# Fitting a nanobody to an anti-sigma factor antagonist

How do you hold on to a surface that offers so few polar handles? The site considered here, on an anti-sigma factor antagonist from Eubacteriales, is mostly helical and rich in leucine and valine, with polar and charged residues scattered among them. Such side chains can be buried in many ways, and a binder has to settle on one.

The target sequence: MLELQTIVKGTDRMIELIGELDIATVDKFKTSVEEARQGATALILNMEKLSFVDSTGVGGLLNVIKSLKNDNIDVKIRNLSAEVYEVFDLLGLPMLLGREVFEQRE

The starting nanobody (VHH): QVQLVESGGGLVQPGGSLRLSCVDSRSLVSISVSNWYRQAPGKERELVAALFPLDLGFYADSVKGRFTISRDNAKNTVYLQMRDLKPEDTAVYYCNLILGRNFKLLPWGQGTQVTVSS

A model of the two together, with the target as the first chain:
Amino acid sequence: MLELQTIVKGTDRMIELIGELDIATVDKFKTSVEEARQGATALILNMEKLSFVDSTGVGGLLNVIKSLKNDNIDVKIRNLSAEVYEVFDLLGLPMLLGREVFEQRE
Amino acid sequence: QVQLVESGGGLVQPGGSLRLSCVDSRSLVSISVSNWYRQAPGKERELVAALFPLDLGFYADSVKGRFTISRDNAKNTVYLQMRDLKPEDTAVYYCNLILGRNFKLLPWGQGTQVTVSS
Repeated sequence: MLELQTIVKGTDRMIELIGELDIATVDKFKTSVEEARQGATALILNMEKLSFVDSTGVGGLLNVIKSLKNDNIDVKIRNLSAEVYEVFDLLGLPMLLGREVFEQRE
Repeated sequence: QVQLVESGGGLVQPGGSLRLSCVDSRSLVSISVSNWYRQAPGKERELVAALFPLDLGFYADSVKGRFTISRDNAKNTVYLQMRDLKPEDTAVYYCNLILGRNFKLLPWGQGTQVTVSS
């Protein structure tokens, strides 16, 4: 199950991801980003409460980030847990996305 | 057990093309993240391309626009199509699979040598 909460401040967006990003939830995530990106120049994905990802969920995340970058929206990933960060690192996300996408480690 | 076998490397002139293949005997390609890495002499192994489920391909900046990763699930094969090859692409190329839910990285194969030389 995935819950998504969007905080809007001017042209900045923060989306909190709560729960699991996987094959069952990736479409919900994509829909929430499409809604939140309207009028945005920056978007933060807060993953403090993201407890699980699978390869389909990660693929969807990459697709979303690529789309945001193509529209010149500054995207950052914040507050990854150690467990999820290890999965992202194994999959090479810092190299594929650029290390500047990853803000906070704690 | 699962074995990944890379092939298709060789000696090619600059501007040439090669297609690398990676065969997986256990039919895991369709449910995995498929990757190509390369390692040049004296350098660390680096990710070149990744193919996620739903055929979402991602590439290192150094090869973007020249390399294409793909798969044929019926043949349990992942491909790396390399075009406009440069001397900097000279390396041993390795594939691997990362299994979807448990993110298990399969053991590395022997790789296939690509040499780009005038």

Residues are numbered sequentially along each chain, without an antibody numbering scheme. All structures here are computer models, and every effect on binding is predicted from them rather than measured. A script picks each replacement and makes it in the working design, the best sequence so far. At the outset, the models cannot place the nanobody on the target with confidence.

## Step 1: Phe103Ser

We begin by exchanging the binder's Phe103, in CDR3, for a small, polar serine. With the pose unsettled, the ring has no contacts we can assign.

It seems from the prediction that the Phe103Ser variant binds about as strongly as the working design. Its pose is just as uncertain, so the tie says little about what this position needs. Phe103 stays.

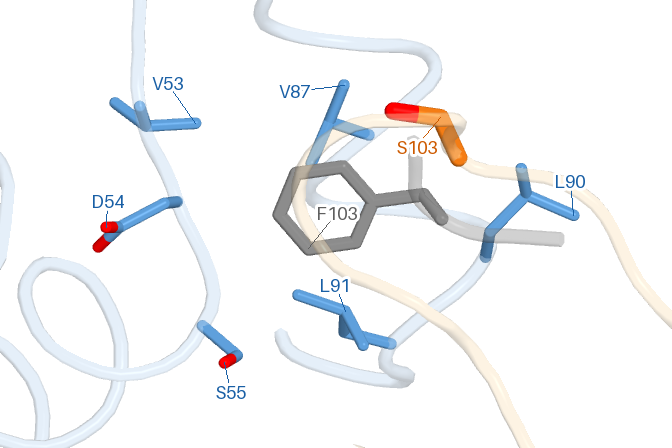
Phe103Ser near target Asp54, Ser55, Val87, Leu90 and Leu91, with the old side chain gray, the new one orange and target residues blue. Only one of the repeated predictions is pictured each time, with dashes for its possible hydrogen bonds; the text counts only contacts that most of the models share.

## Step 2: Leu28Phe

The binder's Leu28, in CDR1, likewise has no assignable partner, and becomes a larger, aromatic phenylalanine.

Once Leu28Phe is made, the binder is predicted to grip the target far more tightly, and this becomes the working design. The models now offer a pose we can read, yet Phe28 makes no consistent contact with the target. It may help shape the loops, but the contacts do not explain the gain.

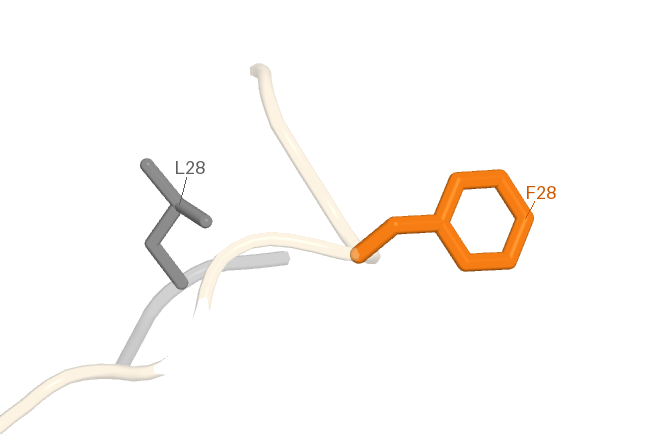
Leu28Phe, with the old binder laid onto the new pose and no target residue close enough to draw.

## Step 3: Leu105Arg

Leu105, in the binder's CDR3, has no regular partner on the target. Arginine brings greater reach and a charged tip.

In the Leu105Arg variant, the computed bond with the target is stronger, and the replacement is carried forward. Arg105 lies against target Leu90 and hydrogen-bonds to its backbone. That pairing of nonpolar and polar contact probably accounts for the gain, which comes even though binder Arg101 loses a salt bridge to target Asp54.

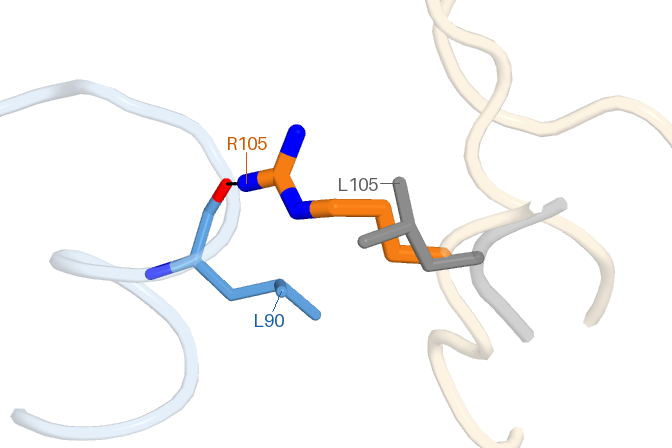
Leu105Arg beside target Leu90.

## Step 4: Leu54Glu

The binder's Leu54, in CDR2, only grazes target Thr56. Glutamate puts a negative charge in its place.

If Leu54Glu is introduced, the predicted verdict for binding is no real change. Glu54 finds no lasting partner, which suggests that the leucine's light touch contributes little and that the charge can stay in water. The working design keeps Leu54.

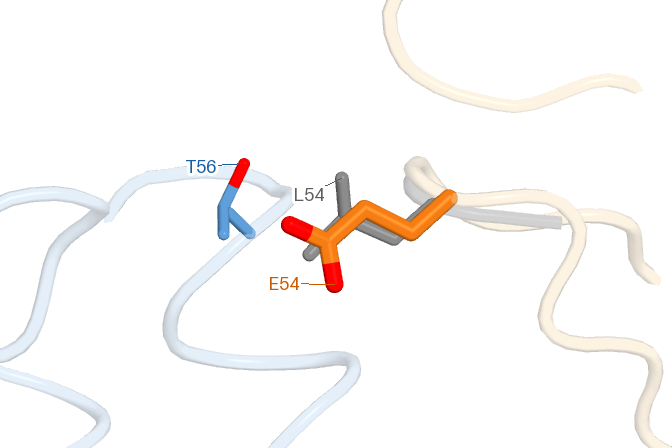
Leu54Glu near target Thr56.

## Step 5: Tyr59Arg

Next, the binder's Tyr59, a CDR2 residue that brushes target Leu96, becomes arginine.

The Tyr59Arg variant seems, in the models, to bind about as strongly as the working design. Arg59 skims target Lys66 and Leu96. Both side chains are probably too peripheral to matter much, even with a like charge nearby. Tyr59 remains.

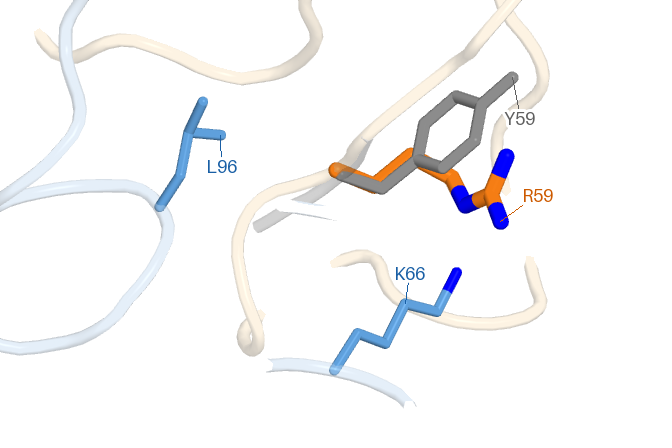
Tyr59Arg with target Lys66 and Leu96.

## Step 6: Phe52Gln

The binder's Phe52, in CDR2, rests against target Val58, Gly59, Leu62 and Leu91. Glutamine trades its ring for a flexible, polar amide.

With Phe52Gln in place, the binder is expected to hold the target far more loosely, so Phe52 stays. Gln52 contacts target Leu62 and Leu96 and hydrogen-bonds to the backbone of Leu91, while the whole pose shifts.

Binder Pro53, Leu54 and Leu56 pick up target Val58, Gly59 and Leu62, respectively. Meanwhile binder Leu47 leaves target Leu96, Pro53 leaves Thr56, and Phe58 leaves Gly59. The ring likely anchors the pose in this nonpolar patch, a job that a hydrogen bond does not take over.

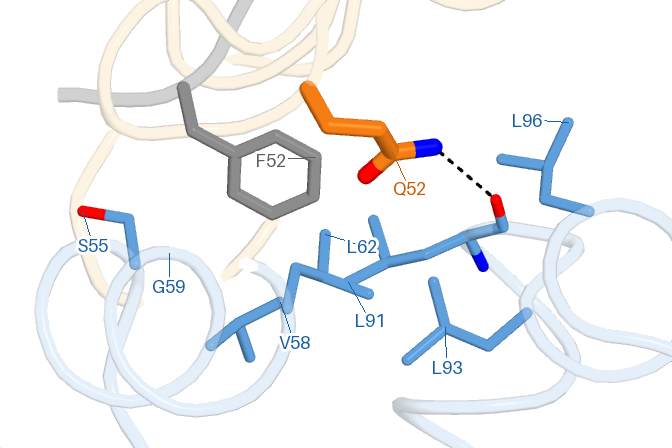
Phe52Gln among target Val58, Gly59, Leu62, Leu91 and Leu96.

## Step 7: Arg105Pro

The binder's Arg105, which lies against target Leu90 and bonds to its backbone, now becomes proline.

In the Arg105Pro variant, the modelled association is much weaker than in the working design, which keeps its arginine. Pro105 still contacts Leu90 but cannot donate the hydrogen bond, and binder Phe103 loses its own contact with Leu90. The missing bond and a constrained loop backbone may both contribute.

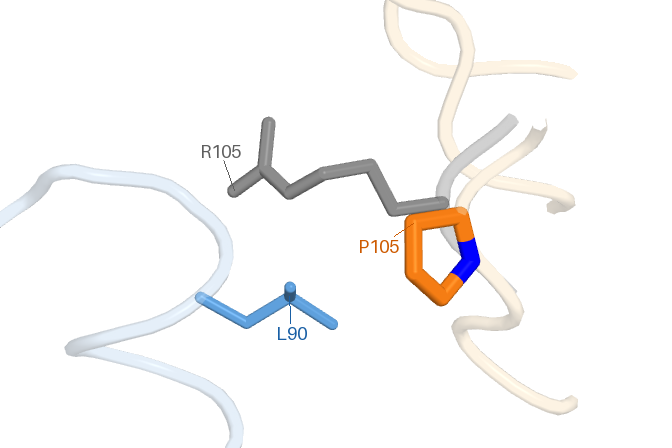
Arg105Pro beside target Leu90.

## Step 8: Asn102Pro

Proline goes in at another CDR3 position, the binder's Asn102, which has no stable contact with the target.

For Asn102Pro, the predicted verdict is improvement, and it joins the working design. Pro102 makes no stable contact either, so any explanation is indirect. Proline restricts the backbone, and here it may hold the loop in a shape that presents neighbouring Phe103 well.

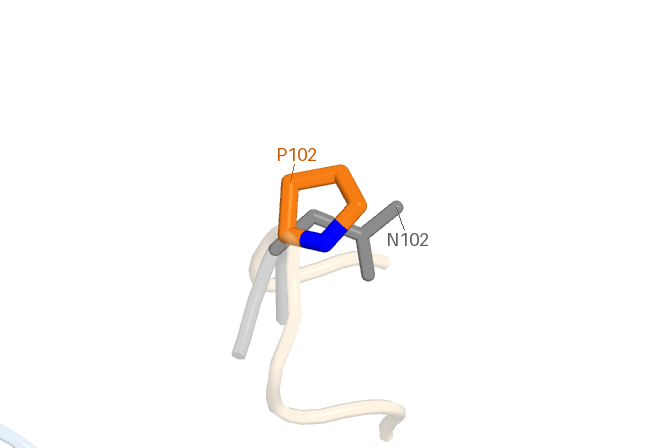
Asn102Pro, with no target residue near enough to be shown.

## Step 9: Arg105Leu

This step restores the binder's original leucine at position 105, in place of the arginine that contacts target Leu90 and its backbone.

It seems that the Arg105Leu variant binds far less strongly than the working design, by prediction. Leu105 only grazes Leu90, and the hydrogen bond is gone. Neither leucine nor proline can supply that bond, which supports the idea that it matters. Arg105 is retained.

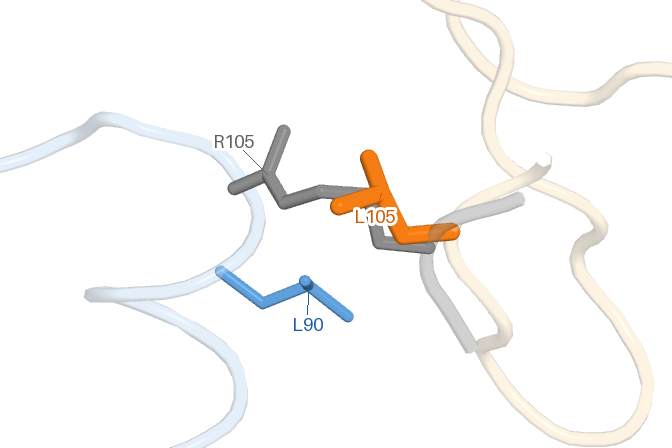
Arg105Leu next to target Leu90.

## Step 10: Leu56Phe

The binder's Leu56, in CDR2, sits against target Gly59, where the lack of a side chain leaves the helix backbone exposed. Phenylalanine is bulkier and stiffer.

Once Leu56Phe is made, the computed grip is looser, and Leu56 stays. Phe56 gives up Gly59 and merely brushes target Lys30 and Asn63. The ring probably cannot settle into the spot that leucine fits.

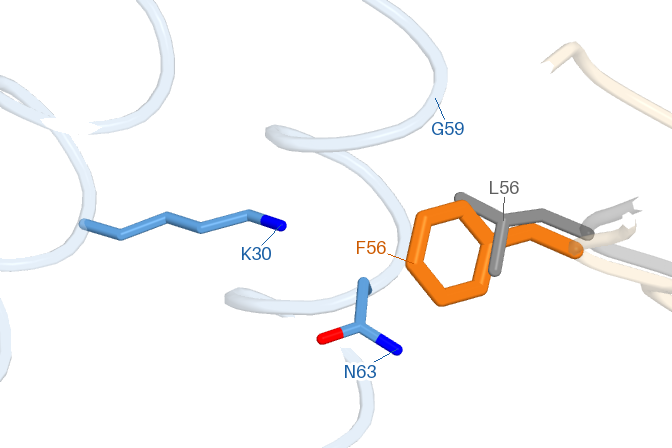
Leu56Phe with target Lys30, Gly59 and Asn63.

## Step 11: Ser32Tyr

Ser32, in the binder's CDR1, lightly touches target Ser55. Tyrosine keeps a hydroxyl but carries it on a large ring.

In the Ser32Tyr variant, the bond with the target is predicted to be much weaker, so the serine is kept. Tyr32 has no consistent target contact. Losing so light a touch hardly explains the drop, and the ring may instead disturb the surrounding loops.

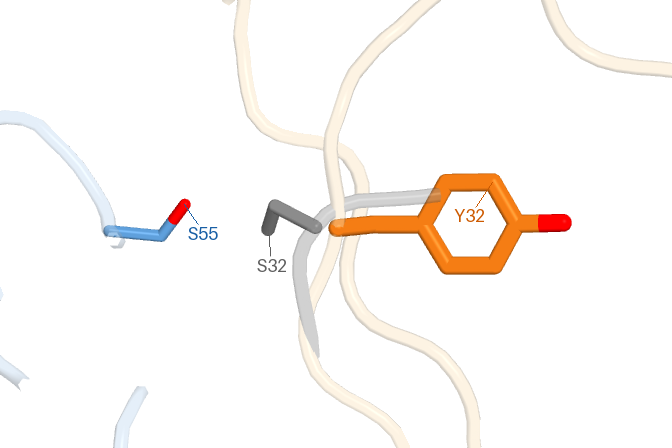
Ser32Tyr near target Ser55.

## Step 12: Lys104Leu

The binder's Lys104, in CDR3, just reaches target Leu90. Leucine offers that residue a nonpolar partner.

If Lys104Leu is introduced, binding is expected to be essentially unchanged. Leu104 touches Leu90 as faintly as lysine does, so the added hydrophobicity probably buries little. The working design keeps Lys104.

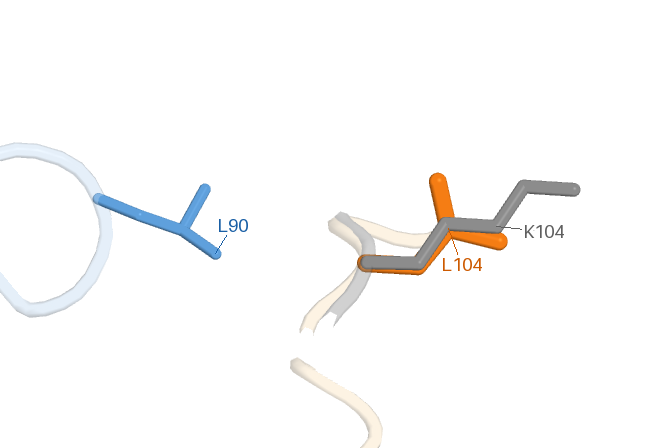
Lys104Leu near target Leu90.

## Step 13: Phe103Tyr

In the current pose, the binder's Phe103 nestles among target Asp54, Ser55, Val87, Leu90 and Leu91. Tyrosine adds just a hydroxyl.

The models suggest that the Phe103Tyr variant binds far less strongly, and Phe103 stays. Tyr103 hydrogen-bonds to the backbone of Ser55 and keeps the other contacts except Leu91. Accommodating the hydroxyl likely pulls the ring out of its best fit. Serine's tie in step 1 is no contradiction, since that design had no settled pose to lose.

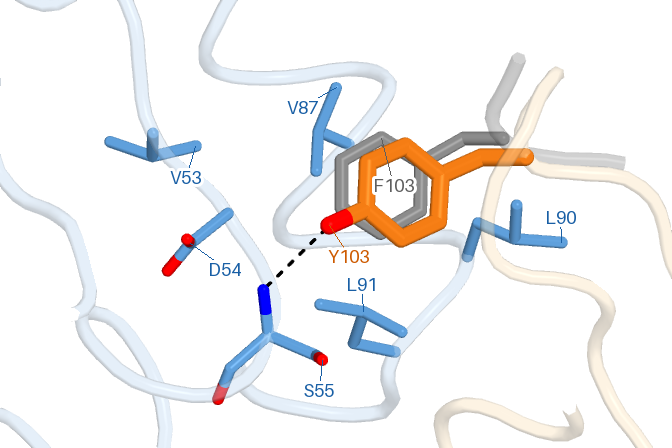
Phe103Tyr among target Asp54, Ser55, Val87, Leu90 and Leu91.

## Step 14: Arg101Ser

The binder's Arg101, in CDR3, lost its salt bridge in step 3 and has no regular target partner. It becomes serine.

With Ser101, the binder is predicted to grip about as tightly as the working design. Serine finds no partner either, so length and charge appear dispensable here. Arg101 remains.

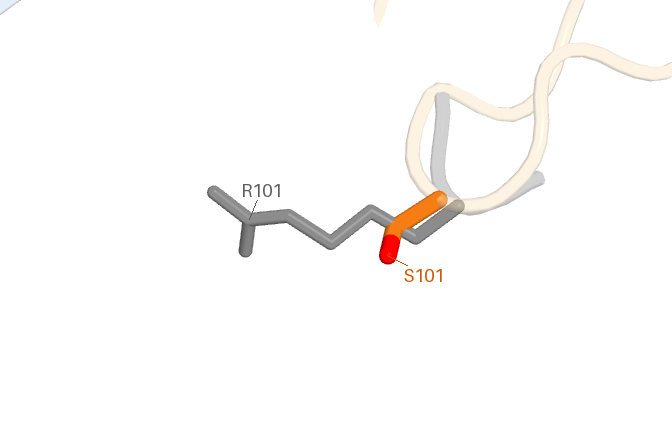
Arg101Ser, with no target residue within drawing range.

## Step 15: Val33Trp

The binder's Val33, in CDR1, sits against target Leu91. Tryptophan is also hydrophobic, but much larger.

In the Val33Trp variant, computed binding is far weaker, and Val33 is kept. The models no longer settle on a pose, so Trp33 has no contacts we can trust. Most likely the space beside Leu91 is too small for it.

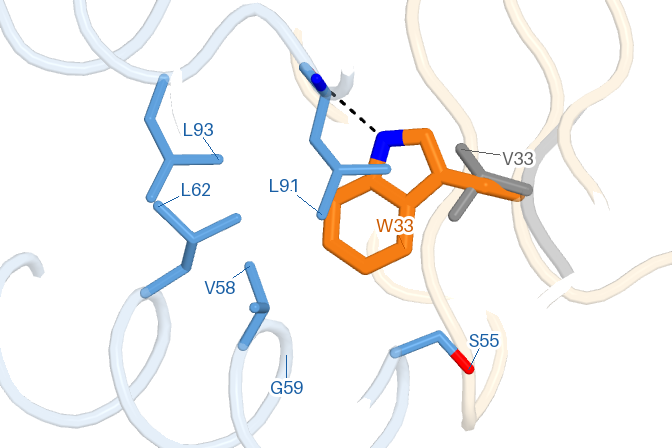
Val33Trp near target Ser55, Val58, Gly59, Leu62, Leu91 and Leu93.

## Step 16: Pro53Gly

Pro53, in the binder's CDR2, lies against target Ser55 and Thr56. Glycine removes the ring and frees the backbone.

The predicted verdict on Pro53Gly is severe impairment, so the proline stays. Gly53 makes no lasting contact. Binder Phe52 picks up target Ser55, while Phe103 loses both Ser55 and Leu90. Proline appears to provide a close fit that also helps seat CDR3.

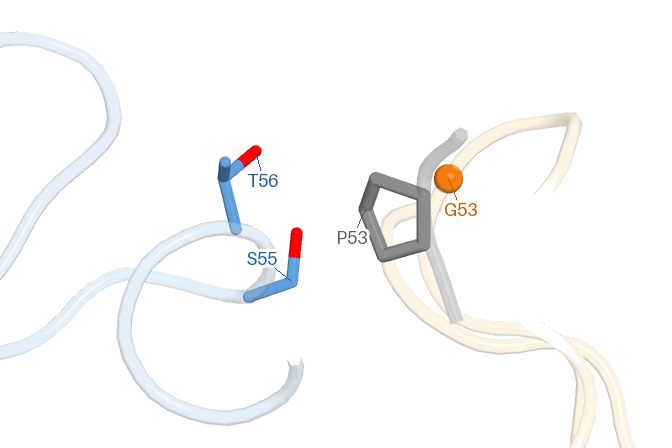
Pro53Gly beside target Ser55 and Thr56.

## Step 17: Ser32Thr

We return to the binder's Ser32 and its faint contact with target Ser55, this time adding a methyl group.

The Ser32Thr variant seems to match the working design in predicted binding. Thr32 sits against Ser55 and hydrogen-bonds to it, perhaps only replacing a bond to water. Together with the tyrosine result, this suggests that the position suits small side chains. Ser32 remains.

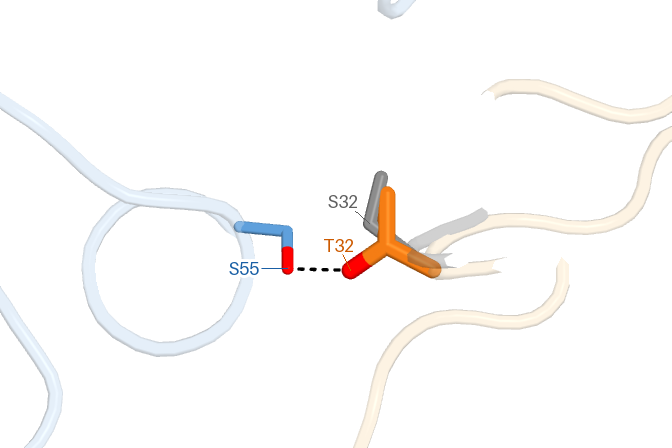
Ser32Thr beside target Ser55.

## Step 18: Phe58Met

The binder's Phe58, in CDR2, spans target Gly59, Leu62, Asn63, Lys66 and Leu96. Methionine is nonpolar but slimmer and more flexible.

Once Phe58Met is made, the modelled grip is looser, and Phe58 is retained. Met58 keeps Leu62, Asn63 and Leu96 but lets go of Gly59 and Lys66. A broad ring probably covers this stretch of helix better than a narrow chain can.

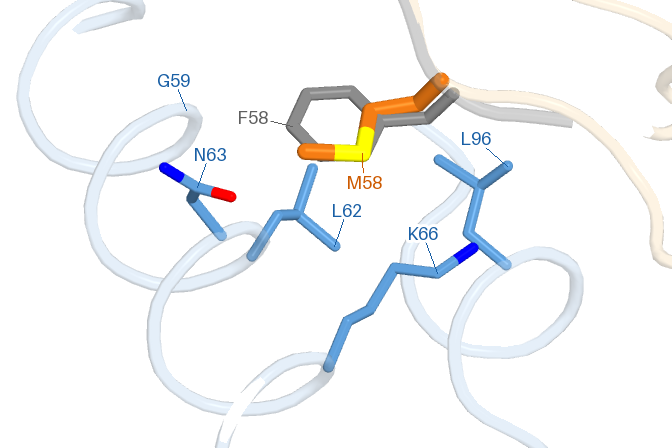
Phe58Met with target Gly59, Leu62, Asn63, Lys66 and Leu96.

## Step 19: Pro53Tyr

The binder's Pro53, resting against target Ser55 and Thr56, is exchanged for a bulky tyrosine.

In the Pro53Tyr variant, the predicted bond is much weaker, and Pro53 stays. Tyr53 has no consistent target contact, and binder Phe103 again loses target Leu90. Since a smaller and a larger residue both do poorly, proline's particular shape and backbone restraint are the likely requirement.

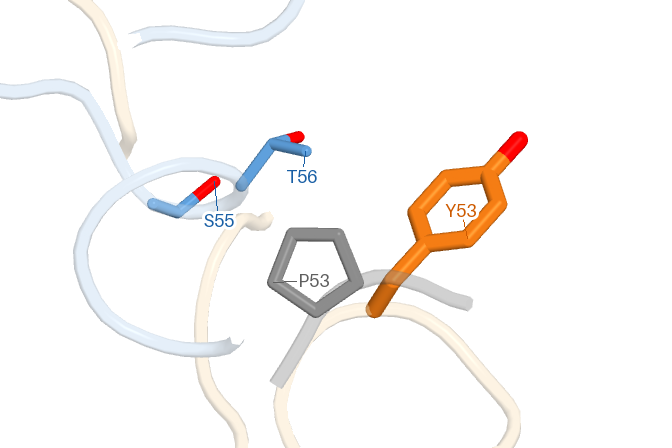
Pro53Tyr near target Ser55 and Thr56.

## The resulting design

The best design overall is Leu28Phe + Asn102Pro + Leu105Arg. It is predicted to bind far more strongly than the starting nanobody, and its interface is modelled with confidence.

Its sequence: QVQLVESGGGLVQPGGSLRLSCVDSRSFVSISVSNWYRQAPGKERELVAALFPLDLGFYADSVKGRFTISRDNAKNTVYLQMRDLKPEDTAVYYCNLILGRPFKRLPWGQGTQVTVSS

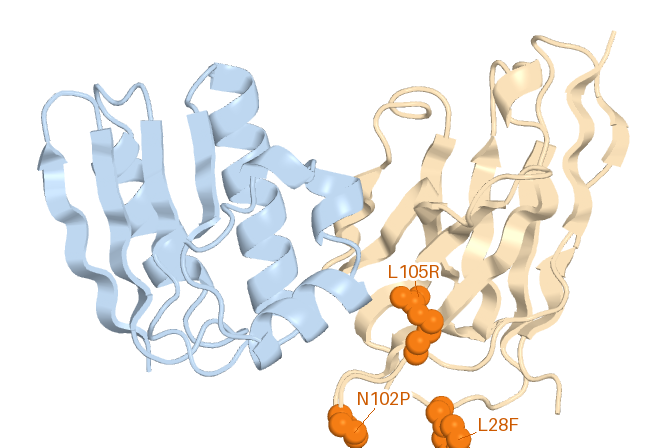
The final complex, with the target pale blue, the binder pale orange and side chains that differ from the start as orange spheres.

## What this target wants from a binder

The predictions favor closely fitted nonpolar side chains. Binder Phe52 covers the patch around target Val58, Gly59, Leu62 and Leu91, Phe58 extends along the helix toward Lys66, and Phe103 sits between Ser55 and the Val87, Leu90 and Leu91 cluster. Around these rings, the models prefer compact Val33 against Leu91, Pro53 against Ser55 and Thr56, and Leu56 over Gly59.

Binder Leu47 adds contacts with target Gly92, Met95 and Leu96, and Ile98 with Leu90 and Leu91. Neither was varied, nor was binder Lys64, which sits near the like charge of target Lys66.

At position 105, the predictions favor arginine, which can both lie against target Leu90 and hydrogen-bond to its backbone. They also favor Phe28 and Pro102, possibly for loop shape, as neither keeps contact with the target. Binder positions 54, 59, 101 and 104 each tolerate the one alternative tried.

The models argue against large rings at 32, 33 and 56, against giving up Pro53 or the ring at 58, and against polar groups at 52 or 103, even when they bring a new hydrogen bond.